The starting design is a 126-residue nanobody with no settled place on its target, a plasmid stabilization protein from Pseudomonadota: the two chains cannot be fitted together with confidence. All structures and binding outcomes here are computed predictions, not experimental measurements.

Target sequence: MTSVELGRGAIDDLDRITDFLMAHDADNAVERKDELLDALRVLTYAPEIGRRAGTGTRELVVGRAARGYVVRYRYVPRADVAVVISIRHQRESR

Starting nanobody: QVQLVESGGGLVQPGGSLRLSCAASGFTFASYSRLSLGWFRQAPGQGLEAVAAISQKSDEAYYADSVKGRFTISRDNSKNTLYLQMNSLRAEDTAVYYCAASYTDDDDPDESAQYWGQGTLVTVSS

Predicted complex (target, then binder):
């Protein structure tokens, strides 16, 4: 199976998302964060399913319909690793 | 010319079942060792959600938590078709369902292609 790694930017994005969830939906914040992280598991099964977004990078929307996140990642075929570069709320992607 | 055509959508009551099909033409599932196949859905006014996915590298399938135990992804290489069996349908499953295929050339990792179907509407109405 493909391994999935979080880059520094993705870790920082998760901290920012966690802070937002705590401020707006504190009772469910941990569950929502866990759902996001679990959804990244799609890349362990299908690392190339994401839409190409530039040289060597791909994008994939994960999460529930109303609270979807855009995951930007790079897949390194020779190492069989997907490196998550950034995570953001989908309406903020452009 | 590659084409993915979804079918099997429709109106169904909560608790009902549907089977979606995605027929591929212009390429053959069996021809690529680095093929990923998936179902995605989009509710009106919402973003695109990954529902289920499989690849040539593993017999295991990904499922979104919201559909685990209710949906089953499968493929039939002899028919060049991807399937999604949807059971115990709920109102929140209402969406346009898209299939997607992505493959990468084994000899040139920078050569890849991704295709999407036009979608099939599933409406679950109580």
């Amino acid at each position: 199976m493909t391994s999935v790694e979080l880059g520094r930017g993705a870790i920082d994005d998760l901290d920012r998302i966690t802070d937002f969830l705590m401020a707006h939906d504190a009772d469910n914040a941990v569950e929502r964060k866990d759902e996001l992280l679990d959804a990244l598991r799609v890349l362990t099964y299908a690392p190339e399913i994401g839409r190409r977004a530039g040289t060597g990078t791909r994008e994939l929307v994960v999460g529930r319909a109303a609270r979807g996140y855009v995951v930007r990642y790079r897949y390194v075929p020779r190492a069989d690793v997907a490196v998550v570069i950034s995570i953001r709320h989908q309406r903020e992607s452009r | 010319q590659v084409q993915l055509v979804e079918s099997g959508g429709g109106l169904v009551q909560p608790g009902g079942s549907l089977r979606l099909s995605c027929a591929a033409s212009g390429f053959t599932f069996a021809s690529y060792s680095r093929l990923s196949l998936g179902w995605f859905r989009q509710a009106p006014g919402q973003g695109l959600e990954a529902v289920a996915a499989i690849s040539q590298k593993s017999d295991e399938a990904y499922y979104a938590d919201s559909v685990k135990g209710r949906f089953t992804i499968s493929r039939d290489n002899s028919k060049n078709t991807l399937y999604l069996q949807m059971n115990s349908l709920r109102a929140e499953d209402t969406a346009v369902y898209y299939c997607a295929a992505s493959y990468t050339d084994d000899d040139d990792p920078d050569e890849s292609a991704q295709y999407w179907g036009q979608g099939t509407l599933v409406t679950v109405s109580s």

Residues are numbered sequentially along each chain, without an antibody numbering scheme. Each variant is made from, and compared with, the best design so far, called the working design.

## Variant 1: position 102

The change p.Ser102Gly, in the binder's CDR3 loop, makes the modelled interaction far stronger. The nanobody now takes up a defined position, with Gly102 lightly touching the target's loop residues Glu48 and Ile49. Glycine has no side chain and allows unusual backbone angles, and either property may let CDR3 settle here. This becomes the working design.

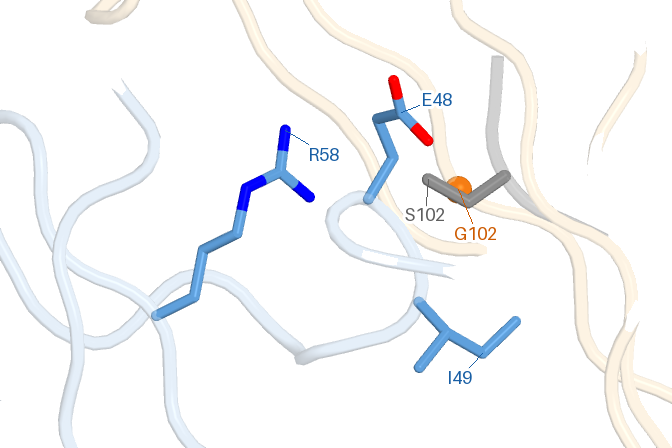
The p.Ser102Gly site, with the old residue in gray, the new one in orange, and target Glu48, Ile49 and Arg58 in blue. These views use one predicted model apiece and draw its polar contacts as dashes; the text follows the consensus of the predictions, so the two can differ.

## Variant 2: position 62

In CDR2, p.Tyr62Val is predicted to be strongly deleterious. Tyr62 rests against Val42 and Tyr45 on a target helix, whereas the valine variant cannot be placed reliably. A short, branched side chain probably cannot cover the surface that the aromatic ring reaches. Tyrosine stays.

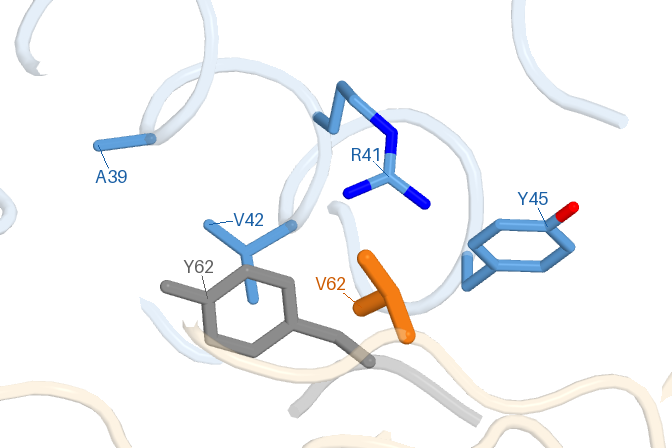
The p.Tyr62Val change beside target Ala39, Arg41, Val42 and Tyr45.

## Variant 3: position 53

With p.Ala53Lys, also in CDR2, predicted affinity is far lower. Ala53 grazes target Val42, Tyr45 and Ala46, and with lysine the binding arrangement becomes uncertain. Light contact need not mean spare room: a long, charged chain may be hard to fit against this largely nonpolar patch. The change is dropped.

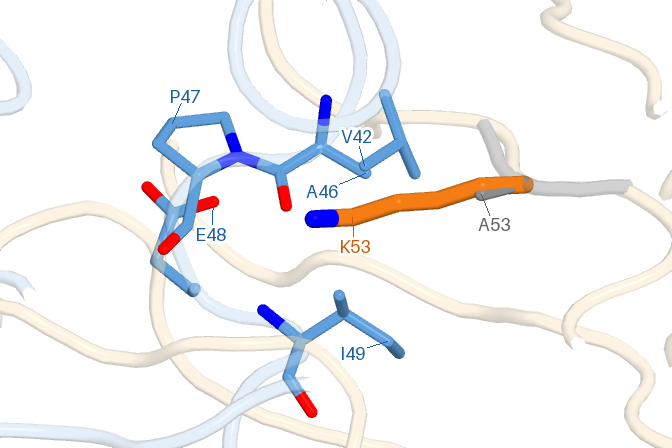
The p.Ala53Lys variant laid onto the earlier design's pose, near target Val42, Ala46, Pro47, Glu48 and Ile49.

## Variant 4: positions 34, 53 and 103

The combination p.Arg34Lys + p.Ala53Arg + p.Tyr103Ser underperforms badly in silico and is set aside. In the working design, Arg34 of CDR1 lies against target Glu48 and Pro77 and hydrogen-bonds to Tyr75 and the Pro77 backbone. In CDR3, the Tyr103 backbone bonds to target Arg58. The variant has no dependable pose. Another long, positive residue replacing Ala53 is a plausible cause, but the changes cannot be separated.

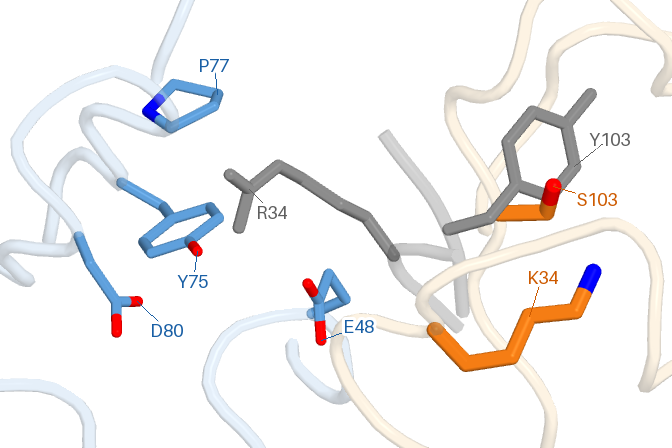
The p.Arg34Lys and p.Tyr103Ser changes overlaid on the earlier pose, with target Glu48, Tyr75, Pro77 and Asp80.

## Variant 5: position 110

After p.Asp110Glu in CDR3, the modelled interaction gets weaker. Asp110 sits against target Thr55 and hydrogen-bonds to the Gly56 backbone. Glutamate keeps the Thr55 contact but loses that bond, while its own backbone bonds to target Arg52. Elsewhere, binder Leu48 loses its backbone bond to target Gln90. Since the charge is unchanged, the shorter aspartate seems to fit this target loop better, and it is retained.

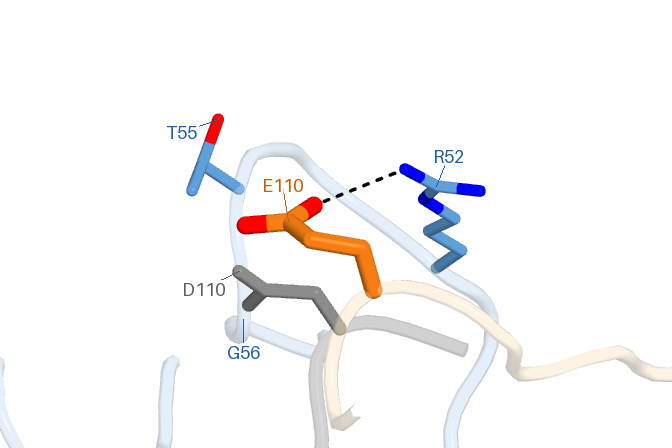
The p.Asp110Glu change with target Arg52, Thr55 and Gly56.

## Variant 6: position 102

Predicted affinity falls sharply with p.Gly102Glu. Glycine's close approach to target Glu48 and Ile49 gives way to a complex with no clear geometry. Glutamate brings both bulk and a negative charge next to Glu48, and either could be responsible. Gly102 stays.

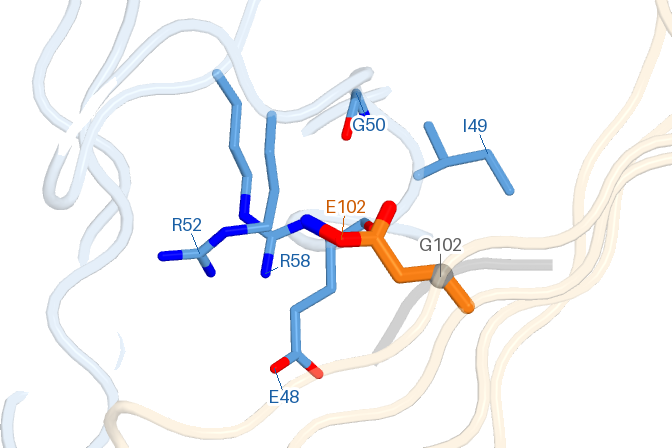
The p.Gly102Glu change among target Glu48, Ile49, Gly50, Arg52 and Arg58.

## Variant 7: positions 54, 101 and 102

Together, p.Ile54Leu + p.Ala101Asp + p.Gly102Met are predicted to be highly deleterious, and none is kept. Ile54 in CDR2 brushes target Tyr45 and Ala46, while Ala101 and Gly102 in CDR3 skim Ile49. The variant no longer docks convincingly. Crowding at 102 would fit the earlier results, though a new charge beside the hydrophobic Ile49, or the reshaped side chain at 54, could also contribute.

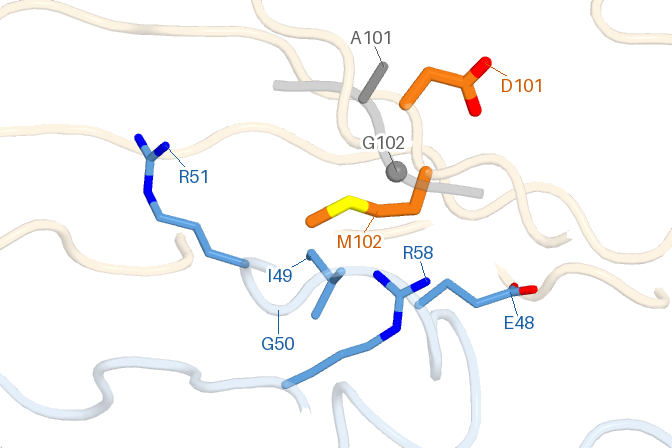
The p.Gly102Met and p.Ala101Asp changes near target Glu48, Ile49, Gly50, Arg51 and Arg58.

## Variant 8: positions 61, 106 and 114

The set p.Ala61Val + p.Asp106Met + p.Gln114Ser greatly weakens the modelled interaction. Ala61 in CDR2 has only glancing contact with target Tyr45, as does Asp106 in CDR3 with Pro77 and Arg78. Gln114, later in CDR3, does more, leaning on target Arg51 and hydrogen-bonding to the Ile49 backbone. Serine may be too short for that job, but without a trustworthy pose the cause remains open. The working design stands.

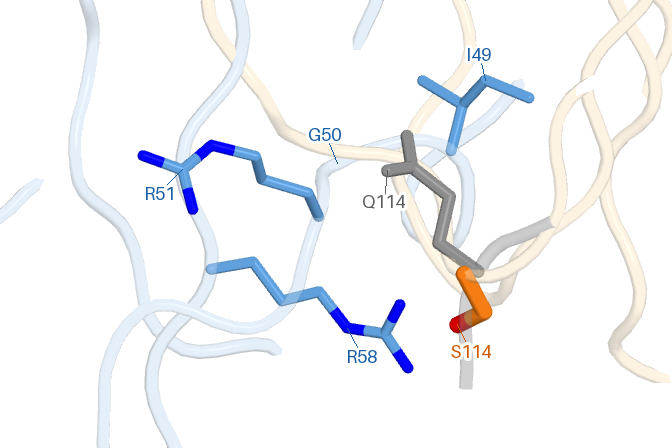
The p.Gln114Ser change superimposed on the earlier pose, with target Ile49, Gly50, Arg51 and Arg58.

## Variant 9: position 112

The CDR3 change p.Ser112His is predicted to be neutral. Serine only just reaches Arg52 and Arg58 on the target's strands. Histidine presses against both, and binder Asp110 gains contact with target Gly56. The added contact brings no evident benefit, so serine remains.

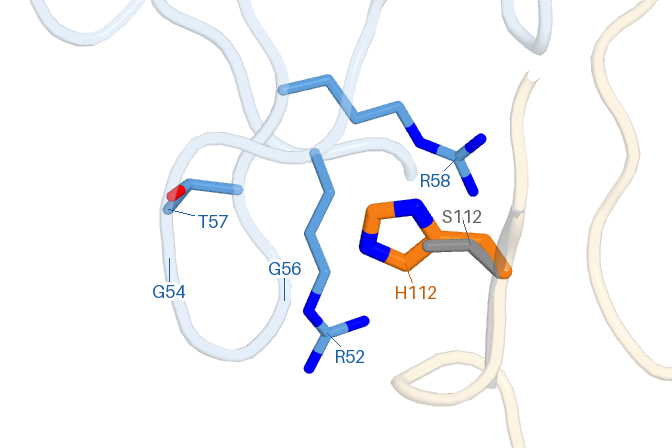
The p.Ser112His change beside target Arg52, Gly56 and Arg58.

## Variant 10: position 35

With p.Leu35Phe in CDR1, the design underperforms by a wide margin in silico and is discarded. Both side chains make only faint contact with target Glu48, so local contacts do not explain the loss. Farther away, the backbones of binder Leu48 and Tyr103 lose their hydrogen bonds to target Gln90 and Arg58, respectively. The larger ring may alter how the nanobody sits.

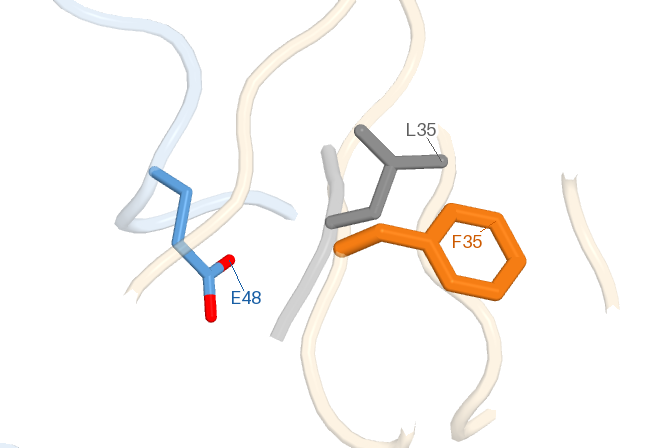
The p.Leu35Phe change and target Glu48.

## Variant 11: positions 57, 62 and 103

Predicted affinity is higher with p.Lys57Arg + p.Tyr62Phe + p.Tyr103Ser. In CDR2, Lys57 hydrogen-bonds to target Thr2 and pairs with Asp80, whereas Arg57 forms a salt bridge with Glu48. Phe62 keeps the ring against target Val42 and Tyr45 and adds Arg41. Ser103 preserves the backbone bond to target Arg58.

Binder Asp107 also gains a salt bridge to target Arg78, while binder Ser55 loses its bond to the Tyr45 backbone. The new charge pairs may explain the gain, but no change is tested alone here. All three enter the working design.

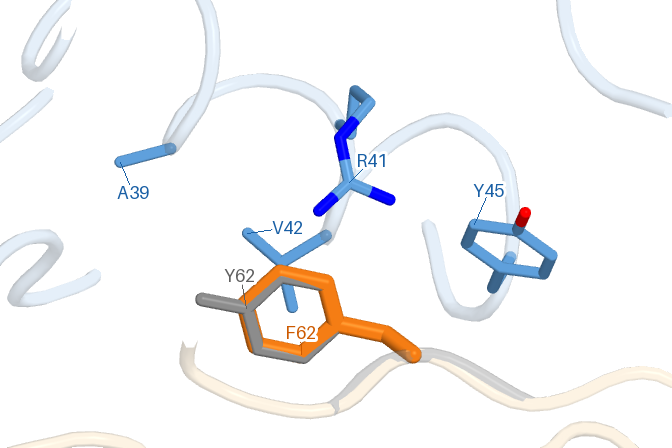
The p.Tyr62Phe change with target Ala39, Arg41, Val42 and Tyr45.

## Variant 12: position 102

Restoring the starting residue with p.Gly102Ser makes the modelled interaction much weaker. Serine actually touches more than glycine does, fitting against target Glu48 and Ile49 and hydrogen-bonding to the Glu48 backbone. The contacts alone therefore do not explain the result. Making room for a side chain may strain the loop, and glycine is kept.

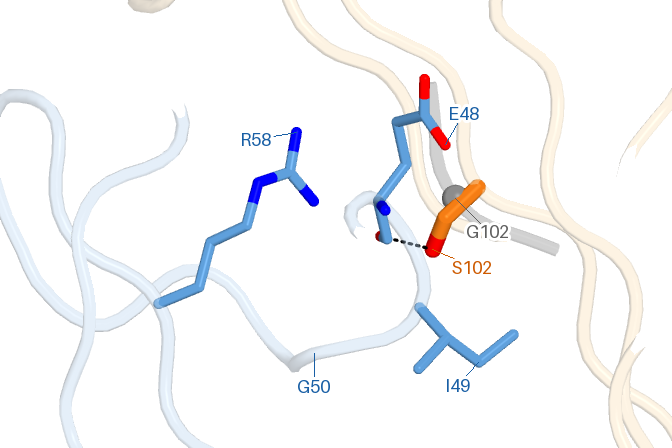
The p.Gly102Ser change next to target Glu48, Ile49, Gly50 and Arg58.

## Variant 13: positions 62, 103 and 106

The combination p.Phe62Tyr + p.Ser103Leu + p.Asp106Glu leaves predicted affinity about the same. Tyr62 covers the same helix residues as phenylalanine. Leu103 loses the backbone bond to target Arg58 and only grazes it and Glu48, while Glu106 remains peripheral, near target Pro77. Binder Thr104 loses some packing, and Ser112 gains a backbone bond to target Arg52. These effects may be small or may cancel, and the variant is not adopted.

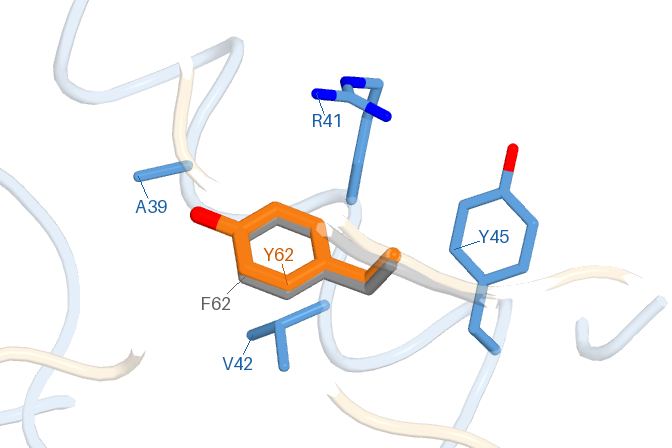
The p.Phe62Tyr change in this combination, facing target Ala39, Arg41, Val42 and Tyr45.

## Variant 14: position 114

Carrying p.Gln114Asp in CDR3, the nanobody outperforms the working design in silico. At this stage Gln114 simply rests on target Arg51. Aspartate keeps that contact and also engages Arg52, through packing, a salt bridge and a hydrogen bond to its backbone. Binder Ser112 gains contact with Arg52 too, as Asp110 gives up its backbone bond there. A short acidic side chain appears well matched to this positively charged strand, and the change is carried forward.

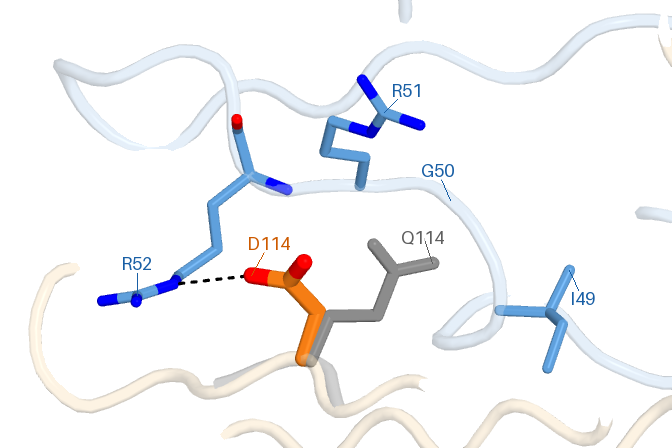
The p.Gln114Asp change with target Ile49, Gly50, Arg51 and Arg52.

## Variant 15: position 62

On its own, p.Phe62Tyr is predicted to be neutral. Tyrosine still lies on target Val42 and Tyr45 but loses Arg41, and binder Lys68 is no longer close to that like-charged arginine. Set beside the valine result, this suggests that the ring matters much more than the hydroxyl. Phe62 remains.

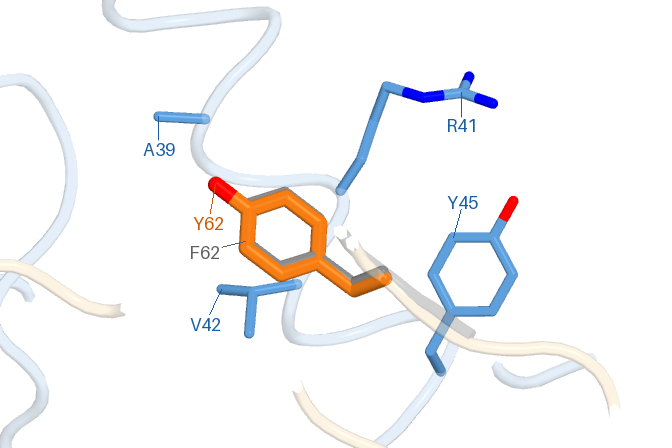
The single change p.Phe62Tyr beside target Ala39, Arg41, Val42 and Tyr45.

## Variant 16: position 38

At the end of CDR1, p.Gly38Val lowers predicted affinity steeply. Glycine scarcely meets target Ile49, while valine sits firmly against it. However, binder Ser36 loses its own contact with Ile49, and Ser112 loses its hold on target Arg52. The added bulk may act as a wedge between the surfaces, and the change is not kept.

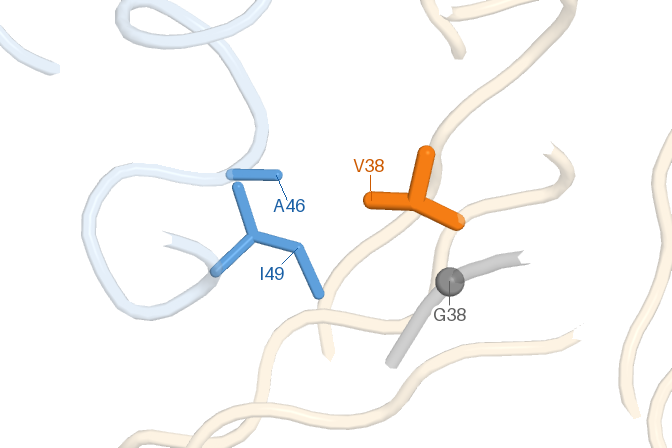
The p.Gly38Val change near target Ala46 and Ile49.

## What the predictions favor

The best design overall is variant 14, with a modelled interaction far stronger than the start's and a confidently predicted interface. It carries p.Lys57Arg + p.Tyr62Phe + p.Ser102Gly + p.Tyr103Ser + p.Gln114Asp.

Final nanobody: QVQLVESGGGLVQPGGSLRLSCAASGFTFASYSRLSLGWFRQAPGQGLEAVAAISQRSDEAFYADSVKGRFTISRDNSKNTLYLQMNSLRAEDTAVYYCAAGSTDDDDPDESADYWGQGTLVTVSS

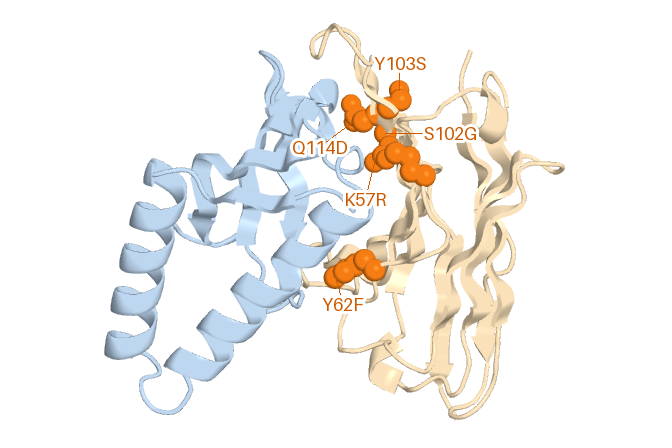
The final complex, with the target in pale blue, the binder in pale orange, and side chains that differ from the start as orange spheres.

The predictions favor a binder that leaves room for the target loop around Glu48 and Ile49. That means glycine at binder positions 102 and 38, and a small residue such as alanine at 53. Around them, binder Ser36 and Arg57 make polar contacts with Glu48, framework Phe40 covers target Ile49 and Leu60, and Arg34 holds target Tyr75 and Pro77, although no variant isolates these contributions.

The target helix bearing Val42 and Tyr45 calls for an aromatic ring at binder position 62, either phenylalanine or tyrosine. The stretch from target Arg51 to Arg58 favors short acidic residues: aspartate at 114 to pair with Arg52, and aspartate at 110 to bond to the Gly56 backbone. Binder positions 103 and 112 appear more tolerant.

The changes to avoid, by these predictions, are added bulk at 102, 38 or 35, a long positive side chain at 53, loss of the ring at 62, and a longer acid at 110. Extra contact at one residue is a poor guide on this target, since it can accompany a much weaker modelled interaction overall.